# Reading a nanobody interface on a bacterial DUF86 protein

The target, a bacterial DUF86 domain-containing protein: MTNPSPLPRLTDIVEAIERIYKALGNISTFDDFKTDWQLQWIVERGVEIVSEASRHLSVELKERHPDIPWPKVAGIGNIIRHDYENVSLPIMWRLLEEYLPALEKVCRHELEVEIARRKTQQ

The starting nanobody: QVQLVESGGGLVQPGGSLRLSCVASGFPVDTYTMNWFRQAPGKEREFVAGVRGARAYTYYADSVKGRFTVSRDDAKNTVYLQMNSLKPEDTGVYYCKRNPGGGGEDLWGQGTQVTVSS

Predicted structure:
């Protein structure tokens, strides 16, 4: 059986990352992020979308990009749901700084590949 | 080895322009958040401008909005800071900074001096 198109999930990831970056504005440090609860809620929701959509990407796609820590991306939604005292803030900040830029680059590339594949099938 | 090398600083009159470059080695600039900071004599380093994400989303300190433009050339692995309408208070050492990745530590360049004086 062939894998489902990755197009919806890749689109969800890219759009969530774009919204996270827009909401961040000029926040450049964890200390500034830590003091802004409204931003934290926006980022938390965006990270949950990224995490959930990543779980639906195929093993084959993920194997093309082994430098992305796919298990960590997939697991962060569970960590957020069990956090009662903002323990997840450093974890969310690490995802923003360490994983999202590379993840966005990979997901935009795979989107381009999928869009091109669909055009050649028309 | 990873490193950042700034260049393009110098002496300029108020109202003048300079373009700073930050050439990165050992990593792709489009997979990290890249920032410019500056430090005036006797003061702490302060954020100036940054670029993040694959689509090069830019952001600025309020004190430089409308005067400074940050950009990134992924093919040259270089971050730029175009500084226009320079003021004496823009004087300082300008640093390129890569925010943490993997190891949790910032990477800083050695800095380039900008002096705005008549």
């Amino acid at each position: 059986m062939t894998n489902p198109s990755p197009l919806p999930r890749l689109t969800d990831i890219v759009e969530a990352i774009e919204r996270i970056y827009k909401a961040l504005g000029n926040i450049s440090t964890f200390d500034d992020f830590k003091t802004d609860w409204q931003l934290q809620w926006i980022v938390e929701r965006g990270v949950e979308i990224v995490s959930e959509a990543s779980r639906h990407l195929s093993v084959e796609l993920k194997e093309r990009h082994p430098d992305i820590p796919w298990p960590k991306v997939a697991g962060i939604g569970n960590i957020i749901r069990h956090d009662y005292e903002n323990v997840s803030l450093p974890i969310m900040w690490r995802l923003l700084e360490e994983y999202l830029p590379a993840l966005e680059k990979v997901c935009r590339h795979e989107l381009e590949v999928e869009i091109a594949r669909r055009k050649t099938q028309q | 080895q990873v490193q950042l090398v700034e260049s393009g600083g110098g002496l300029v009159q108020p109202g003048g322009s300079l373009r700073l470059s930050c050439v990165a080695s050992g990593f792709p600039v489009d997979t990290y958040t890249m920032n410019w900071f500056r430090q005036a004599p006797g003061k702490e380093r302060e954020f100036v401008a940054g670029v993040r994400g694959a689509r090069a989303y830019t952001y600025y300190a309020d004190s430089v909005k409308g005067r400074f433009t940050v950009s990134r050339d992924d093919a040259k692995n270089t971050v730029y800071l175009q500084m226009n309408s320079l003021k004496p208070e823009d004087t300082g050492v300008y640093y390129c900074k890569r925010n943490p990745g993997g190891g949790g530590e910032d990477l800083w360049g050695q800095g380039t001096q900008v002096t705005v004086s008549s």

The starting site included a target helix bearing Tyr21, the following loop from Gly25 to Ser28, and a helical stretch from Glu97 to Arg108. Numbering is sequential along each chain, with no antibody scheme.

All structures and binding effects were computed, and none was tested experimentally. Each design was compared with the parent sequence, meaning the best so far. Substitutions are always in the binder, and the residues they touch are the target's.

## 1. Asparagine 35 to histidine, tyrosine 57 to isoleucine, tyrosine 59 to phenylalanine

Asn35 had no stable contact, Tyr57 lay against Tyr21 and hydrogen-bonded to Arg108, and Tyr59 rested on Gly25 and Asn26. Predicted binding with these substitutions worsened.

His35 reached Ser28, Phe59 kept the same neighbours, and Ile57 retained only Tyr21. Losing the large polar ring at 57 may have mattered, but no substitution was isolated.

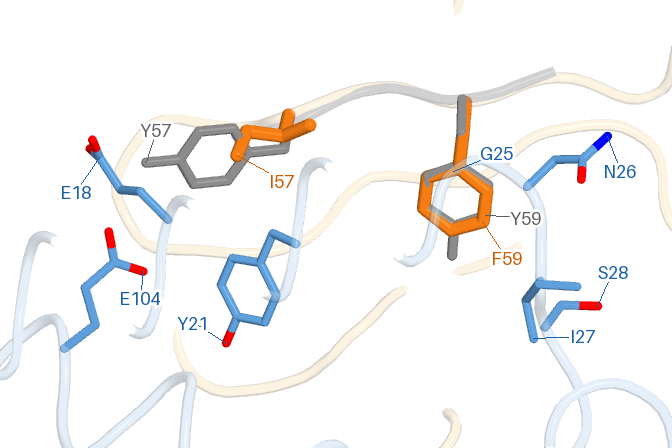
Binder Phe59 and Ile57 near target Tyr21, Gly25 and Asn26, with old side chains gray, new ones orange and target residues blue. The close-ups each come from a single predicted structure, whose polar contacts are dashed; the description keeps to bonds found in a majority of the models.

## 2. Arginine 52 to tyrosine

In CDR2, Arg52 packed against Tyr21 and Leu24 and hydrogen-bonded to the backbone of Gly25 and Ile27. When modeled, tyrosine appeared to impair binding severely.

No reliable pose emerged. Arginine can donate hydrogen bonds to several backbone carbonyls at once, which tyrosine probably could not replace.

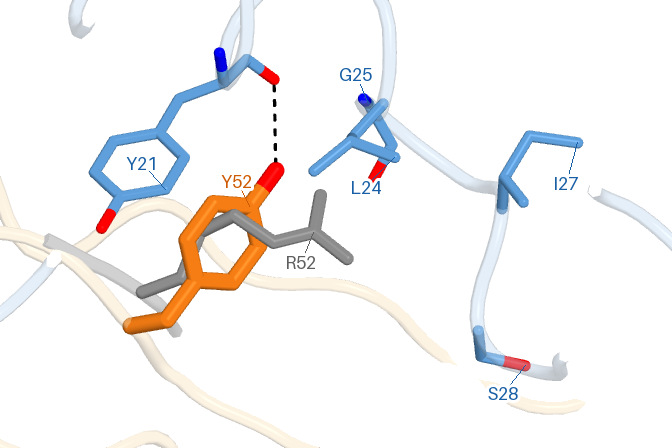
Arginine 52 to tyrosine, with target Tyr21, Leu24, Gly25 and Ile27.

## 3. Tyrosine 32 to histidine, asparagine 99 to tyrosine, proline 100 to leucine

Tyr32 grazed Pro101, Asn99 hydrogen-bonded to Glu97, and Pro100 brushed Glu97 and Glu98. The predicted effect was weaker binding.

His32 still grazed Pro101, and Leu100 brushed Arg94. Tyr99 stayed against Glu97 but hydrogen-bonded to the Ser28 backbone instead, while binder Arg52 gained a salt bridge to Glu97. These gains may not have offset added bulk and lost proline rigidity in CDR3.

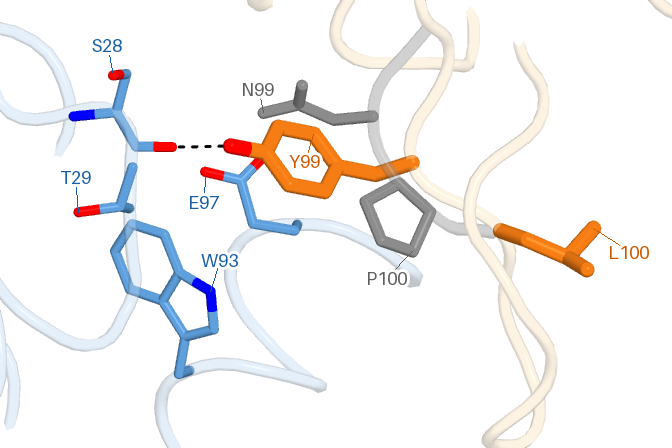
Binder Tyr99 and Leu100 with target Ser28, Thr29, Trp93 and Glu97.

## 4. Asparagine 99 to histidine

Here the binder's Asn99, packed against and hydrogen-bonded to Glu97, changed alone. The computed verdict was worse binding.

His99 kept both interactions, so the contacts did not explain the decline. A compact amide may simply fit better than a ring.

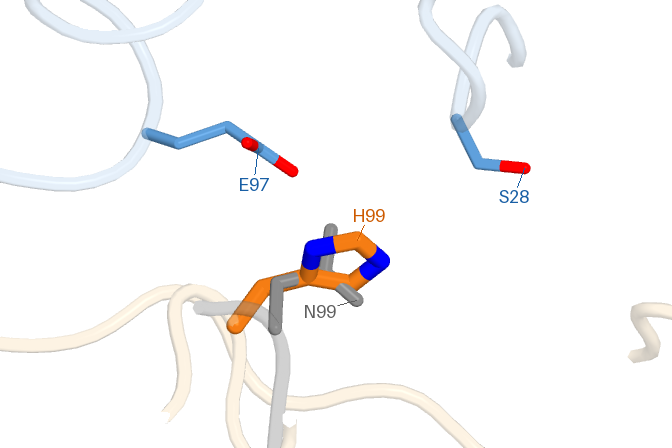
Asparagine 99 to histidine beside target Ser28 and Glu97.

## 5. Tyrosine 57 to arginine

Tyr57 touched Tyr21 and hydrogen-bonded to Arg108. Predicted binding with arginine held.

Arg57 kept Tyr21 and formed salt bridges with Glu18 and Glu104, but sat near positively charged Arg108. Attraction and repulsion may have roughly cancelled, and the parent sequence stayed.

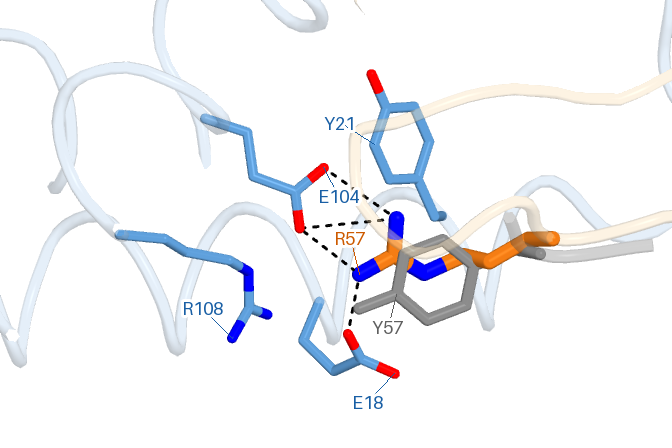
Tyrosine 57 to arginine among target Glu18, Tyr21, Glu104 and Arg108.

## 6. Alanine 54 to valine

Ala54 lay against Glu104 and Lys105, its backbone hydrogen-bonding to Glu104. The modeled valine appeared to enhance binding.

Val54 kept all this and reached Arg108, although binder Tyr59 lost Gly25. Charged side chains have hydrocarbon stems, which the extra methyl groups probably covered better. This became the parent sequence.

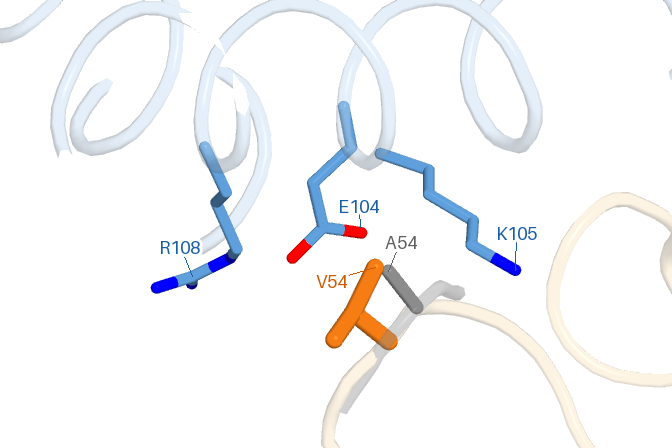
Alanine 54 to valine against target Glu104, Lys105 and Arg108.

## 7. Glycine 104 to alanine

The binder's Gly104 in CDR3 had no lasting target contact. Binding was expected to be neither stronger nor weaker.

Alanine made no contact either, and binder Gly103 lost a backbone hydrogen bond to Glu98, apparently at little cost. The substitution was not kept.

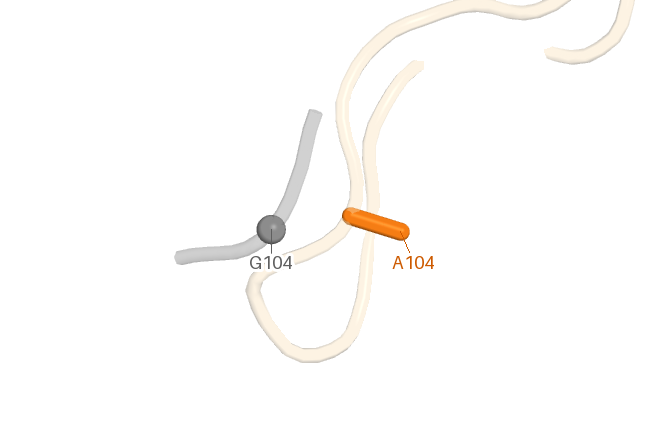
Glycine 104 to alanine, with no target residue close enough to draw.

## 8. Tyrosine 57 to arginine, with Val54 present

In the current parent sequence, Tyr57 packed against Tyr21 and Lys22. The predicted verdict this time was worse binding.

Arg57 kept both and formed a salt bridge with Glu18, but none with Glu104. One bridge may not have repaid the loss of the ring. A substitution's effect can depend on its neighbours.

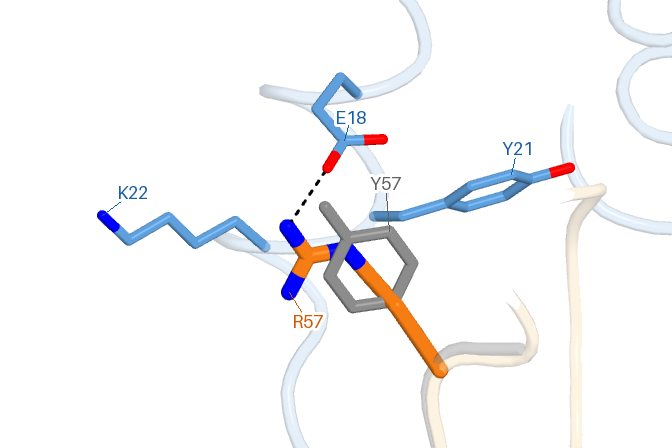
Tyrosine 57 to arginine near target Glu18, Tyr21 and Lys22.

## 9. Glycine 103 to glutamate

The backbone of binder Gly103 hydrogen-bonded to Glu98. Computed binding with glutamate worsened.

Glu103 found no stable partner, while binder Tyr59 regained Gly25. Since design 7 tolerated losing the same bond, likelier causes were reduced flexibility or negative charge near an acidic patch.

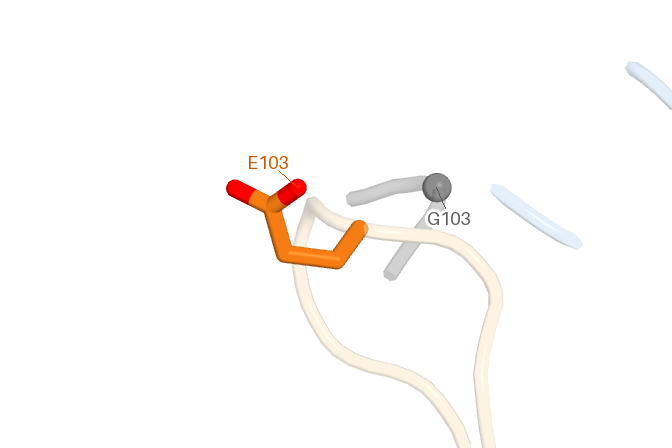
Glycine 103 to glutamate, with the old binder laid onto the new pose and no target residue close enough to draw.

## 10. Threonine 33 to serine, glycine 53 to serine, tyrosine 59 to arginine

Thr33 skimmed Glu97 and Pro101, Gly53 skimmed Tyr21 and Glu104, and Tyr59 lay on Asn26 and Ser28. Modeled together, the substitutions appeared to impair binding greatly.

The pose became uncertain. Crowding at 53 or losing the ring at 59 could have been responsible, but these could not be separated.

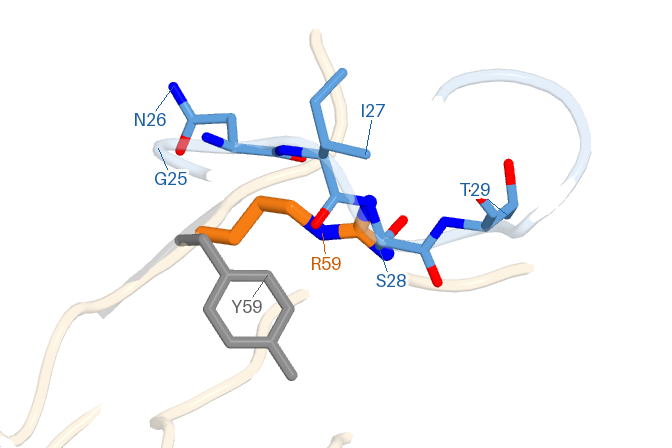
Tyrosine 59 to arginine, laid onto the earlier design's pose beside target Gly25 through Thr29.

## 11. Arginine 55 to threonine

Arg55 formed a salt bridge with Glu18 while lying near the like-charged Arg108. The expected effect was much weaker binding.

Thr55 only grazed Glu104 and Arg108. Removing the repulsion brought no net benefit, perhaps because a short, branched side chain lacked the reach needed here.

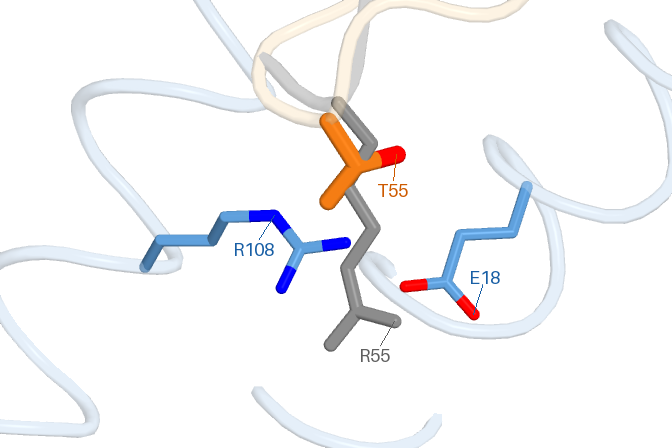
Arginine 55 to threonine with target Glu18 and Arg108.

## 12. Glycine 101 to asparagine

The binder's Gly101 only brushed Glu98. The computed verdict was steady binding.

Asn101 also brushed Tyr99 and Ala102, probably too lightly to matter, and was not carried forward.

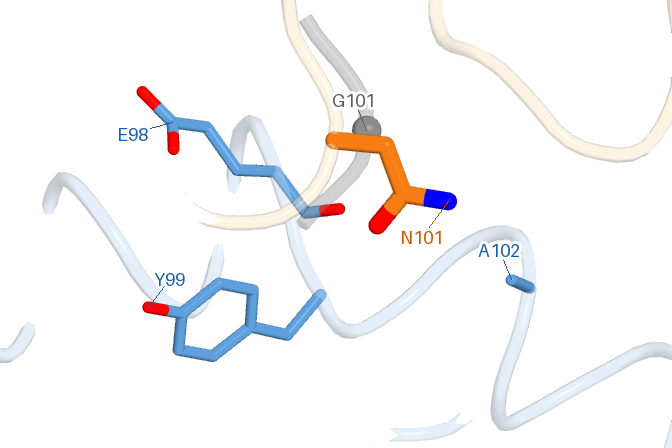
Glycine 101 to asparagine near target Glu98, Tyr99 and Ala102.

## 13. Aspartate 30 to glycine, threonine 31 to glycine, tyrosine 59 to histidine

In CDR1, Asp30 and Thr31 both packed against Lys105, with Asp30 forming a salt bridge. Tyr59 rested on Asn26 and Ser28. Predicted binding worsened sharply.

The glycines hardly touched the target, and His59 lay on Gly25 and Asn26. Losing the grip on Lys105 was a plausible cause, though His59 may have contributed.

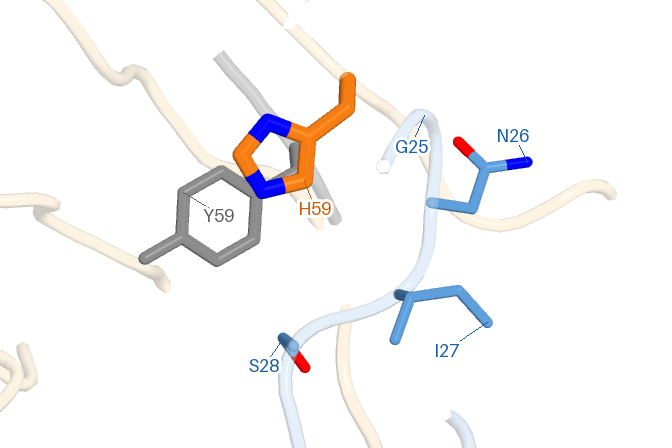
Tyrosine 59 to histidine beside target Gly25, Asn26, Ile27 and Ser28.

## 14. Proline 28 to alanine, threonine 33 to proline, aspartate 106 to proline

Binder Pro28 grazed Lys105, Thr33 grazed Glu97 and Pro101, and Asp106 had no stable contact. In the model, these substitutions appeared to impair binding substantially.

Their own contacts were unchanged, but binder Thr31 lost its packing on Lys105 and Pro100 lost its packing on Glu98. Proline restricts the backbone, so removing one and adding two may have reshaped the loops.

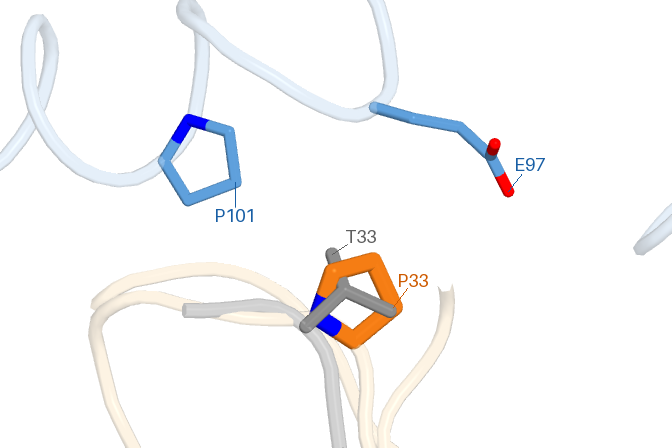
Threonine 33 to proline near target Glu97 and Pro101.

## 15. Glycine 102 to isoleucine

The binder's Gly102 made only glancing contact with Glu98 and Tyr99. The predicted effect was stronger binding.

Ile102 settled against Ile68, Pro69 and Tyr99, although binder Gly103 lost its bond to Glu98. Covering this previously unused hydrophobic patch probably drove the gain. This became the parent sequence.

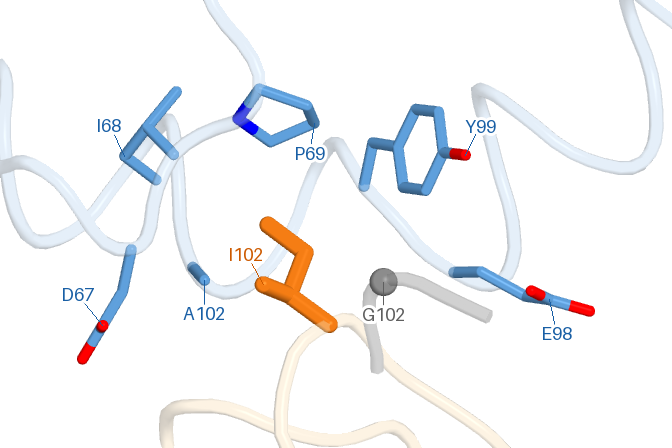
Glycine 102 to isoleucine with target Ile68, Pro69 and Tyr99.

## 16. Threonine 33 to valine, arginine 55 to leucine, tyrosine 57 to threonine

Thr33 skimmed Glu97 and Pro101, Arg55 paired with Glu18 and packed against Arg108, and Tyr57 covered Tyr21 and Lys22. The predicted verdict was worse binding.

Val33 kept the light contacts, and Leu55 touched Glu18 and Arg108 without a salt bridge. Thr57 kept Tyr21 and hydrogen-bonded to Glu18 but lost Lys22, while binder Thr31 gained Ala102. Shorter side chains at 55 and 57 may have fitted less well, though neither was isolated.

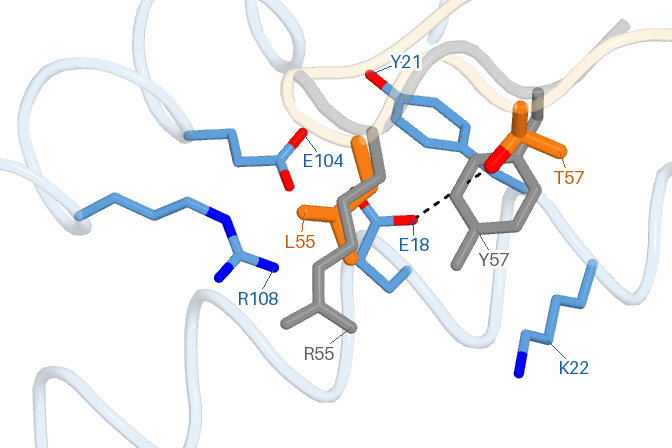
Binder Leu55 and Thr57 with target Glu18, Tyr21, Lys22 and Arg108.

## 17. Threonine 33 to alanine, arginine 55 to lysine, glutamate 105 to glycine

Thr33 and Arg55 had the same starting contacts as in design 16, and binder Glu105 had no stable partner. Predicted binding improved.

Ala33 and Gly105 made no lasting contact. Lys55 still packed against Arg108 despite their like charges, but lacked the Glu18 bridge, and binder Thr31 gained Ala102. The contacts did not clearly explain the gain, though the bridge seemed dispensable here. All three substitutions entered the parent sequence.

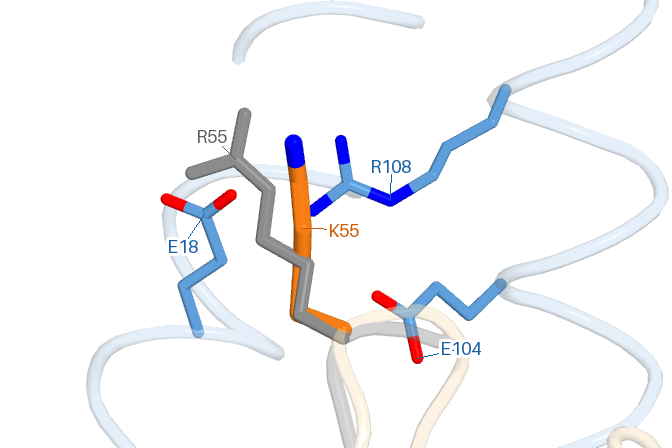
Arginine 55 to lysine with target Glu18, Glu104 and Arg108.

## 18. Isoleucine 102 to tryptophan

The binder's Ile102 now packed against Ile68, Pro69, Tyr99 and Ala102, with a backbone-to-backbone hydrogen bond to Glu98. The modeled tryptophan appeared to impair binding.

Trp102 kept the packing partners but lost the bond, suggesting that its bulk displaced the backbone.

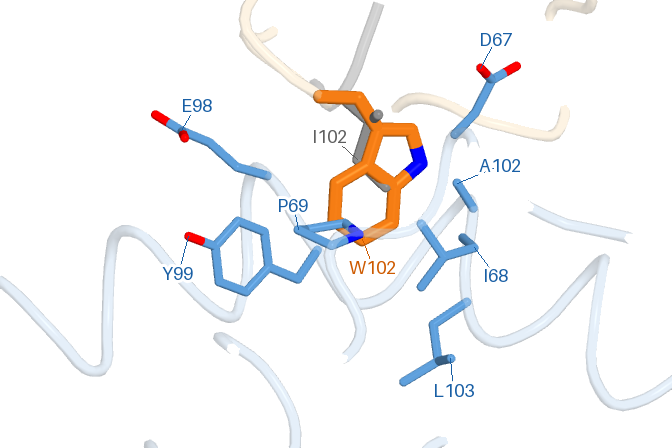
Isoleucine 102 to tryptophan with target Ile68, Pro69, Glu98, Tyr99 and Ala102.

## What this target wants

The best sequence came from design 17: QVQLVESGGGLVQPGGSLRLSCVASGFPVDTYAMNWFRQAPGKEREFVAGVRGVKAYTYYADSVKGRFTVSRDDAKNTVYLQMNSLKPEDTGVYYCKRNPGIGGGDLWGQGTQVTVSS

It carried Ala33, Val54, Lys55, Ile102 and Gly105, and was predicted to bind far better than the start, with a confidently modeled interface.

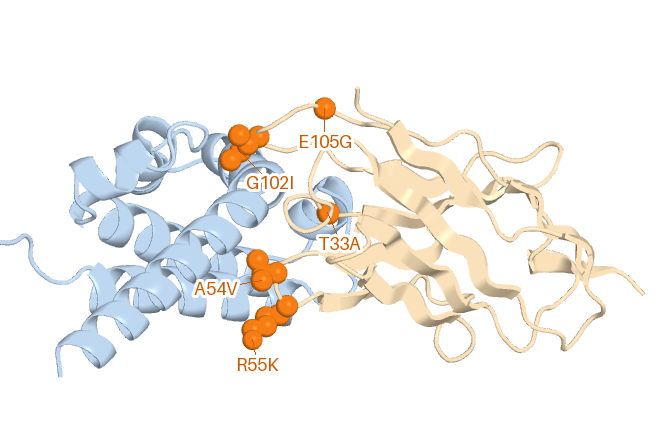
The final complex, with the target pale blue, the binder pale orange and side chains that differ from the start as orange spheres.

The predictions favored arginine at binder position 52 to hold the target's Gly25 and Ile27 backbone, and a compact amide at 99 facing Glu97. The clearest gains came from moderately sized hydrophobic side chains: valine at 54 against Glu104, Lys105 and Arg108, and isoleucine at 102 against Ile68, Pro69 and Tyr99.

They also favored a long, positive side chain at 55 and tyrosine at 57 over Tyr21. Evidence for keeping binder Asp30 and Thr31 on Lys105, and Tyr59 on the target loop, came only from combined substitutions.

The models argued against tyrosine at 52, rings at 99, threonine at 55, tryptophan at 102 and glutamate at 103, and suggested caution with moving prolines. An added salt bridge was not by itself enough to improve predicted binding.